Reading the interface of a minibinder for a bacterial DUF86 protein

The target is a bacterial DUF86 domain-containing protein: MKHPERVEDYLEHMVEAIDRAVSYLGPLNDVGALYQNPQVQDAVVRNIEVIGEAANHIQRMDPTFLEQHPELPWVELRGMRNKITHEYFDVDWQIVWGTVRTDLPILREQIRTLLIEQRHTHDQP

The starting design is a 69-residue minibinder: MEGMTIEEANRLYDRAYDAHLELVEAAGDDIDPDDYFAATLRIIRRMNDLLEYILEEQERQRRRARRRQ

The site lies on the target's helices. The binder's first helix faces target Gln39, Asp42 and Arg46. Its second runs from target Tyr10, His13 and His57, past Val50, Glu16, Asn47 and Arg20, to Tyr24 and Val40. None of these binders has been made or tested, so every structure and outcome is a computed prediction. Each round mutates the best design so far, called the reference.

1. What is your call on Y13F: keep, cut or indifferent? Keep, since predicted binding improves. In the first helix, binder Tyr13 rests against target Gln39 and hydrogen-bonds to Asp42. Phenylalanine gives up that bond and packs against both, while the backbone of binder Pro33 gains a hydrogen bond to target His57. The ring seems to serve well without its hydroxyl, and this variant becomes the reference.

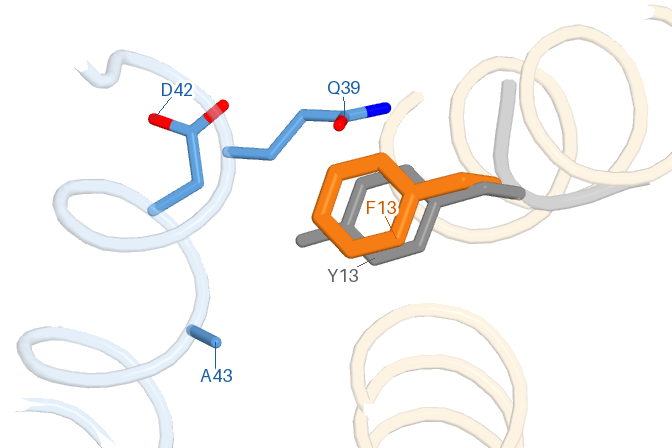
Y13F is shown with the old side chain in gray, the new one in orange, and target Gln39, Asp42 and Ala43 in blue. These views use one predicted model apiece and draw its polar contacts as dashes; the text follows the consensus of the predictions, so the two can differ.

2. Is binding lost with L41S? Yes, predicted binding declines sharply. Binder Leu41, in the second helix, lies against target His13, and with serine there the binder cannot be placed reliably. A small polar side chain probably cannot supply leucine's nonpolar packing. Leu41 stays.

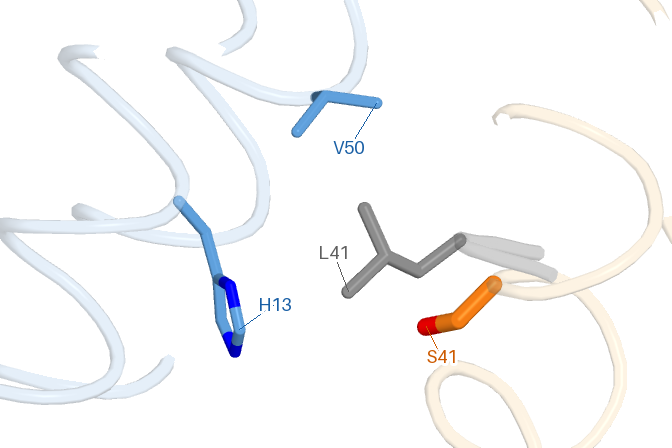
L41S is overlaid on the reference pose beside target His13 and Val50.

3. Up, down or flat: where does binding go after F37L/R45E? Far down in the prediction, so neither mutation is kept. In the second helix, binder Phe37 nestles among target Tyr10, His13, Val50, Glu53, Ala54 and His57, while binder Arg45 forms a salt bridge with target Glu16. The variant has no dependable bound arrangement. Losing the ring and bringing like charges together could each hurt.

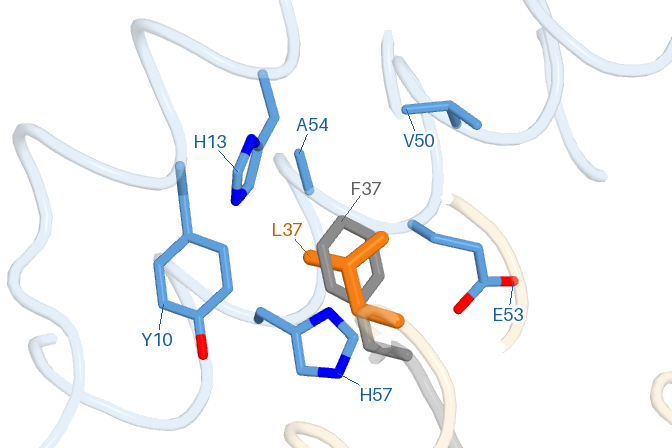
F37L appears among target Tyr10, His13, Val50, Glu53, Ala54 and His57.

4. You need a binder at least as good as the reference. Does F37Y clear that bar? Yes, it is predicted to surpass it, and becomes the new reference. Binder Tyr37 retains the ring's packing, except against target Val50, and adds a hydrogen bond to target His13. Binder Leu41 picks up Val50, while binder Leu55 leaves target Val40. The hydroxyl plausibly suits this partly polar patch.

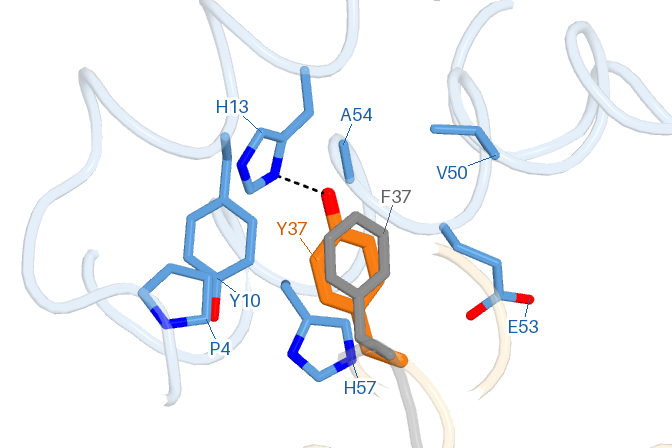
F37Y is drawn with target residues including Tyr10, His13, Glu53 and His57.

5. Answer with up, down or flat: how does R45H affect binding? Down, according to the computation. Binder Arg45 packs against target Glu16 and pairs with its charge, whereas histidine only grazes it. Being shorter and mostly uncharged, histidine is probably a poor partner for that carboxylate. Arg45 stays.

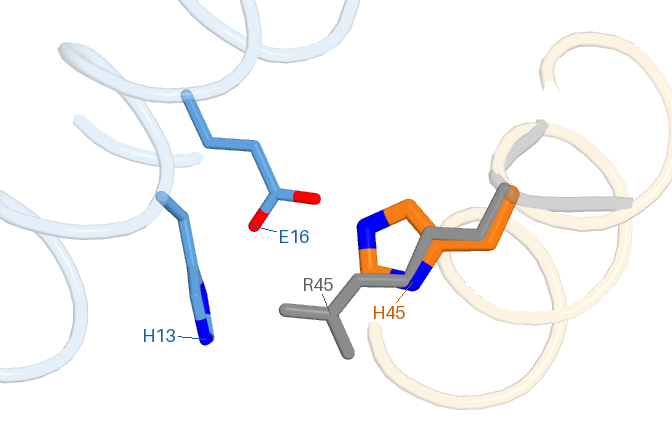
R45H is shown beside target His13 and Glu16.

6. Would you keep A38V/I54V, cut it or shrug? Cut it, as modelled binding worsens greatly. In the second helix, binder Ala38 has no lasting target contact and Ile54 only brushes target Gln39, yet the variant finds no convincing pose. The contacts do not explain this, though valine's low helix propensity may contribute.

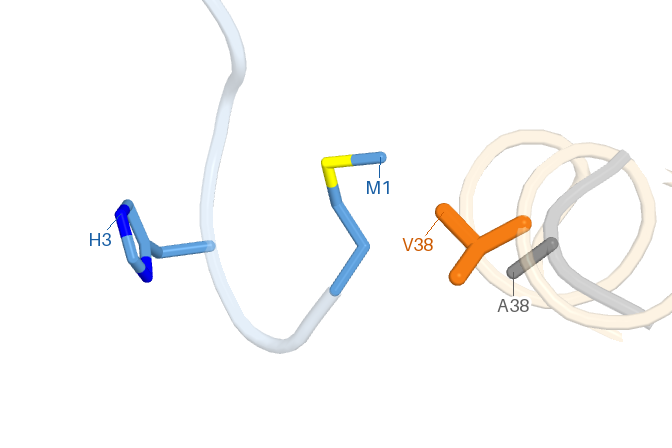
A38V is shown with target Met1 and His3.

7. Does N48A/D49F cost binding? Yes, a great deal in the prediction, and the reference stands. Binder Asn48, in the second helix, packs against target Arg20 and Tyr24 and hydrogen-bonds to Tyr24 and Asn47. Its neighbor Asp49 forms a salt bridge with target Arg20. The variant's placement is uncertain. Neither new side chain can make those polar bonds, but their separate effects are unknown.

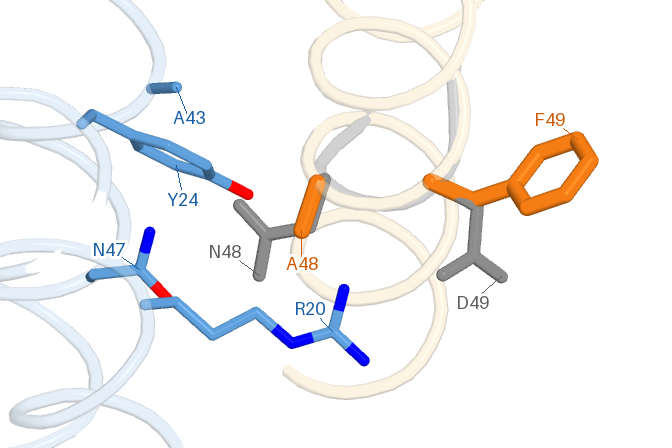
N48A/D49F is overlaid on the reference pose near target Arg20, Tyr24, Ala43 and Asn47.

8. Is binding up, down or flat after F13S? It is predicted to be far down, so Phe13 stays. The binder's ring covers target Gln39 and Asp42, while serine holds no stable contact. Binder Tyr17 also loses target Asp42, and binder His20 loses target Arg46, suggesting that the ring helps seat this stretch of the first helix.

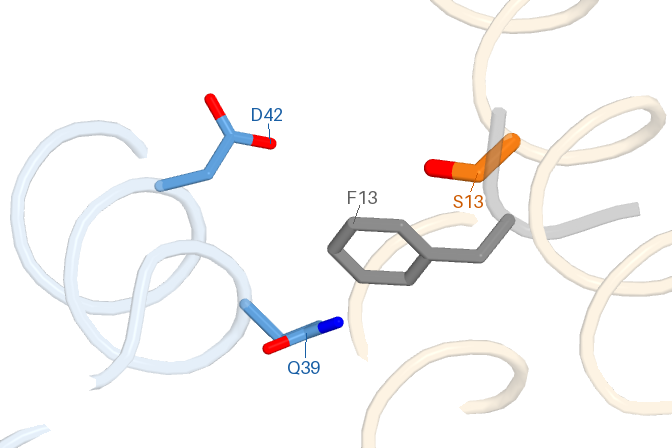
F13S appears opposite target Gln39 and Asp42.

9. Does N48W at least match the reference? No, its computed binding falls far short, and it is dropped. Binder Asn48 hydrogen-bonds to target Tyr24 and Asn47, but with tryptophan no trustworthy pose emerges. The spot probably needs both the compact size and the bonding pattern of asparagine's amide.

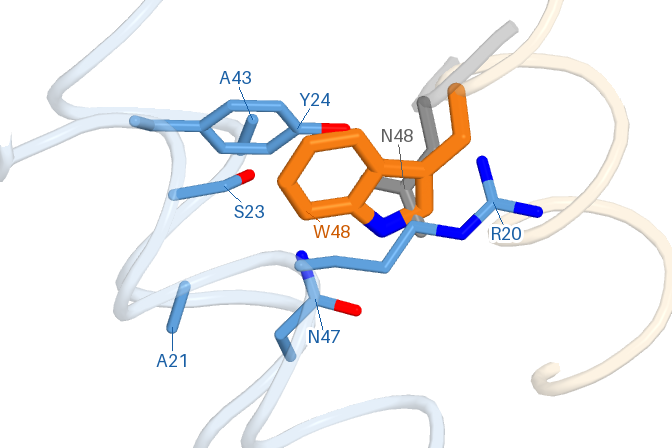
N48W is overlaid on the reference pose among target residues including Arg20, Tyr24 and Asn47.

10. Does D34L/L51V send binding up, down or nowhere? Steeply down in the model, so the reference is unchanged. Early in the second helix, binder Asp34 hydrogen-bonds to target His57 and pairs with Arg60, while leucine touches target His3 instead. Binder Val51 keeps Leu51's contacts with target Tyr24, Gln39 and Val40 and adds Ala43, and binder Leu55 regains Val40. The lost polar bonds are a plausible cause, but neither mutation is tried alone.

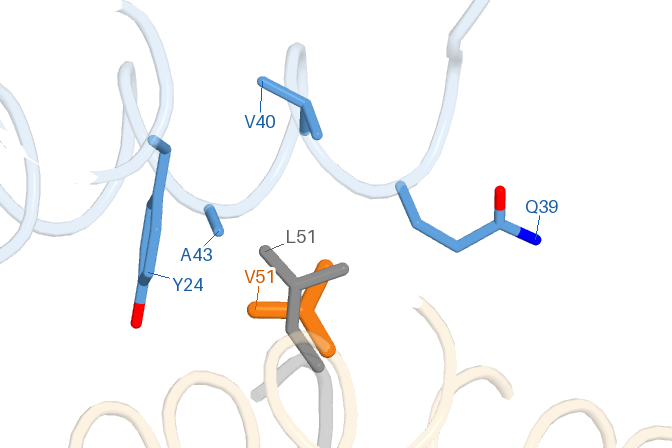
L51V is drawn with target Tyr24, Gln39, Val40 and Ala43.

11. Keep, cut or indifferent: how do you judge M47D? Cut, because predicted binding is much worse. Binder Met47, in the second helix, leans on target Arg46. Aspartate keeps that contact and adds a salt bridge, and binder Phe13 reaches target Ala43. However, binder His20 loses Arg46 and binder Tyr17 loses target Asp42. The new charge pair may come at the expense of the first helix's grip.

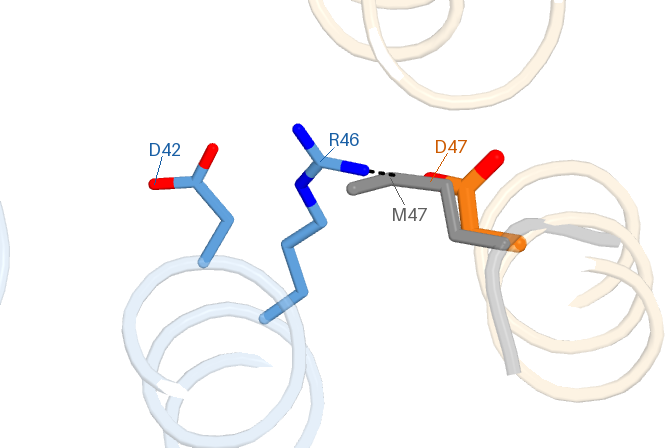
M47D is shown beside target Asp42 and Arg46.

12. Is binding lost with N10S/H20Y? No, a gain is predicted, and both first-helix mutations enter the reference. Binder Asn10 hydrogen-bonds to target Gln39, which serine scarcely reaches. Binder Tyr20 keeps His20's packing against target Arg46 but hydrogen-bonds to target Glu49 instead of Arg46. Binder Tyr17 now packs against and hydrogen-bonds to Arg46, and binder Phe13 adds target Ala43. This rearrangement may explain the gain, though the credit belongs to the pair.

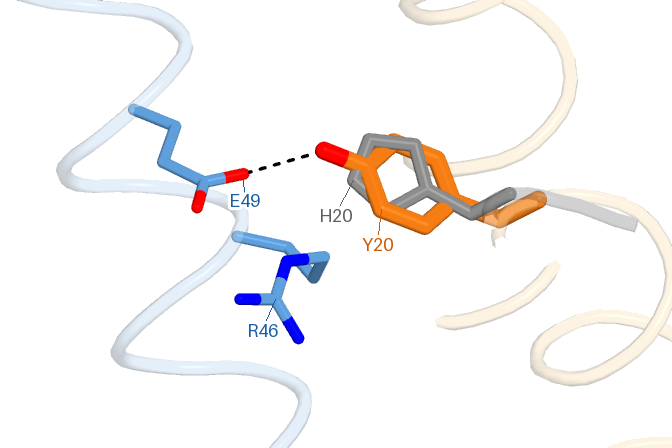
H20Y appears with target Arg46 and Glu49.

13. Up, down or flat: what follows D14I/Y17P? Computed binding goes far down, and both are discarded. Binder Asp14 only skims target Gln39, and isoleucine makes no lasting contact. Proline gives up binder Tyr17's hold on target Asp42 and Arg46, hardly reaching the latter. Binder Tyr20 also loses its packing on Arg46, although binder Ser10 gains a hydrogen bond to Gln39. Besides removing a ring, proline may distort the first helix.

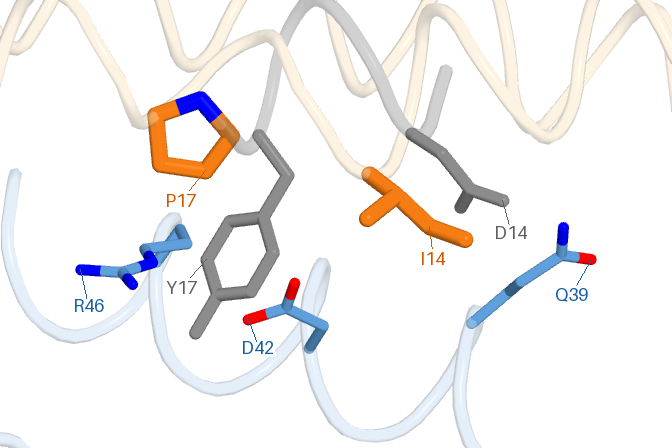
D14I/Y17P is shown opposite target Gln39, Asp42 and Arg46.

14. If the reference sets the bar, does Y37T/I44Y clear it? No, it is predicted to fall well short and is set aside. Binder Thr37 retains none of tyrosine's steady contacts. In the second helix, binder Tyr44 keeps Ile44's packing against target Arg46 and Val50, adding packing and a hydrogen bond with Asn47. Binder Tyr20 gains a hydrogen bond to Arg46, but binder Tyr17 loses that residue and binder Asp34 loses its bond to target His57. The additions apparently cannot offset the losses.

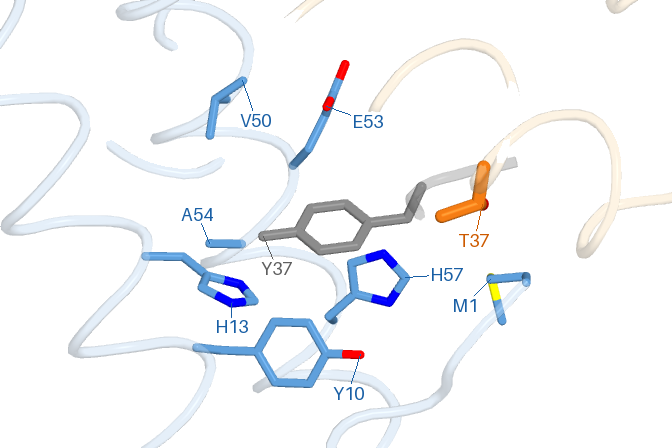
Y37T is drawn with target residues including Tyr10, His13, Glu53 and His57.

15. Choose up, down or flat: what does D14L/N48V do to binding? Down by a wide margin in the prediction, with no reliable pose, so the reference holds. Binder Asp14 has only a glancing contact with target Gln39, whereas binder Asn48 bonds to target Tyr24 and Asn47. Losing the amide is the likelier cause, in line with rounds 7 and 9, but this pair does not isolate it.

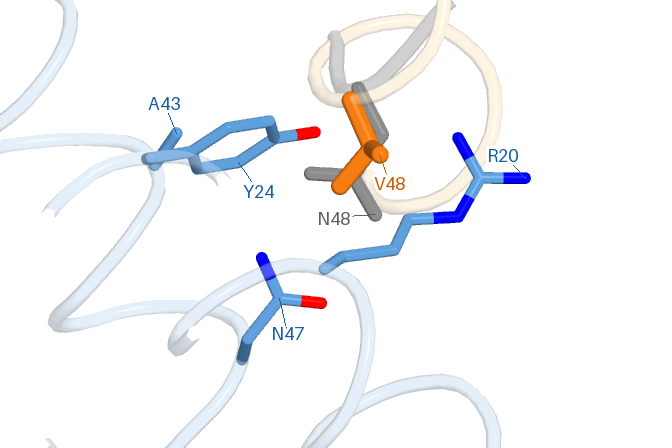
N48V is overlaid on the reference pose near target Arg20, Tyr24, Ala43 and Asn47.

16. What is your call on F13S in the present reference: keep, cut or indifferent? Cut, as expected binding again worsens greatly. Binder Phe13 now covers target Gln39, Asp42 and Ala43, and serine holds none of them. Binder Tyr17 also lets go of target Asp42 and Arg46. The ring seems just as necessary with N10S/H20Y in place.

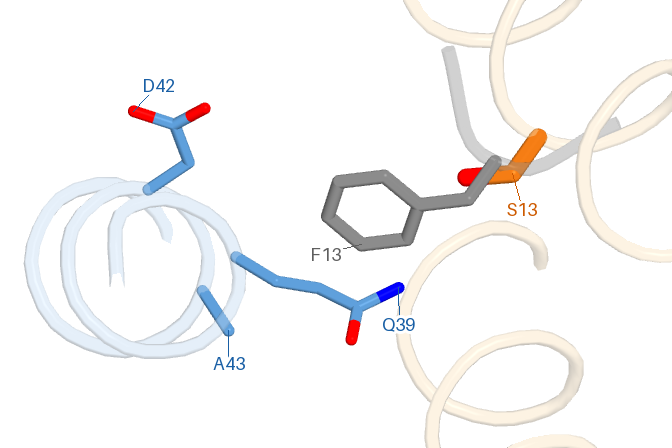
F13S is shown with target Gln39, Asp42 and Ala43.

17. Does L41S weaken binding in this reference? Yes, the predicted decline is large, and Leu41 remains. Serine loses the leucine's packing against target His13 and Val50. Farther along, binder Arg45 loses its salt bridge to target Glu16, and binder Asn48 loses its packing and backbone hydrogen bond with target Tyr24. Leucine probably helps position the second helix.

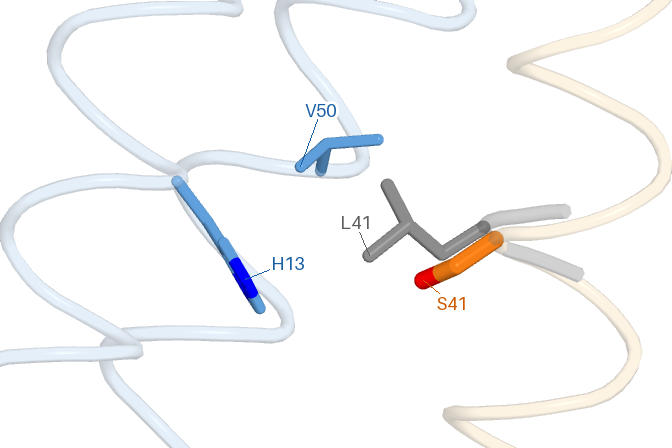
L41S appears beside target His13 and Val50.

18. After Y20E, is binding up, down or flat? Down in the prediction, so Tyr20 stays. Binder Glu20 still packs against target Arg46 and adds a salt bridge, but tyrosine's hydrogen bond to target Glu49 disappears. Binder Tyr17 loses its hydrogen bond to Arg46, while binder Ser10 gains one to target Gln39. A negative charge may sit poorly so near Glu49.

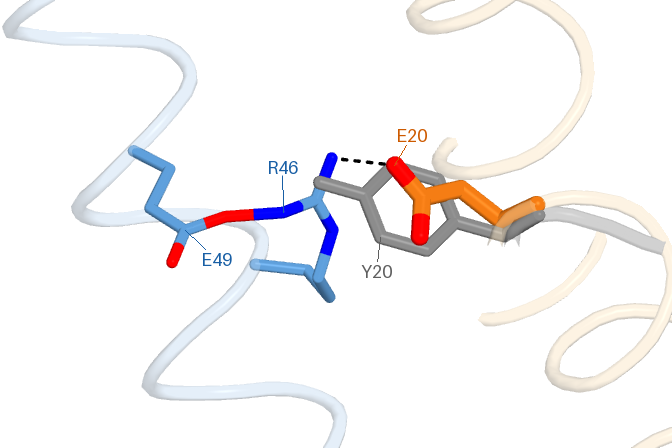
Y20E is drawn with target Arg46 and Glu49.

The best design comes from round 12 and carries N10S/Y13F/H20Y/F37Y. It is predicted to bind far better than the start, with a confidently modelled interface.

Its sequence is: MEGMTIEEASRLFDRAYDAYLELVEAAGDDIDPDDYYAATLRIIRRMNDLLEYILEEQERQRRRARRRQ

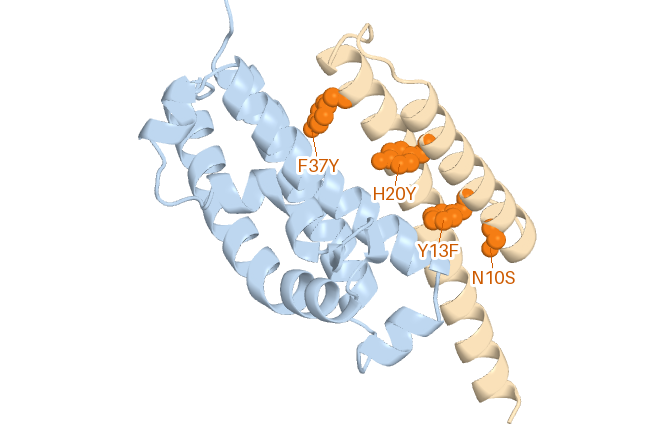
The final complex shows the target in pale blue and the binder in pale orange, with side chains that differ from the start as orange spheres.

On the binder's first helix, the predictions favor a row of aromatic rings: Phe13 against target Gln39, Asp42 and Ala43, Tyr17 against target Asp42 and Arg46, and Tyr20 reaching target Arg46 and Glu49. Tyr20's advantage over histidine is seen only together with Ser10.

On the second helix, they favor Tyr37 bonding to target His13, nonpolar Leu41 against target His13 and Val50, positively charged Arg45 opposite target Glu16, and the compact amide of Asn48 at target Tyr24 and Asn47. The best binder also retains packing from Ile44, Met47 and Leu51, a hydrogen bond from Asp34 to target His57, and salt bridges from Asp49 and Glu52 to target Arg20, though of these only Met47 is mutated alone.

The predictions disfavor serine at binder positions 13 and 41, replacing Asn48, and probably losing the ring at 37 or putting proline in the first helix. They also disfavor acidic residues at binder positions 20 and 47, where a new salt bridge to target Arg46 comes with the loss of neighboring contacts.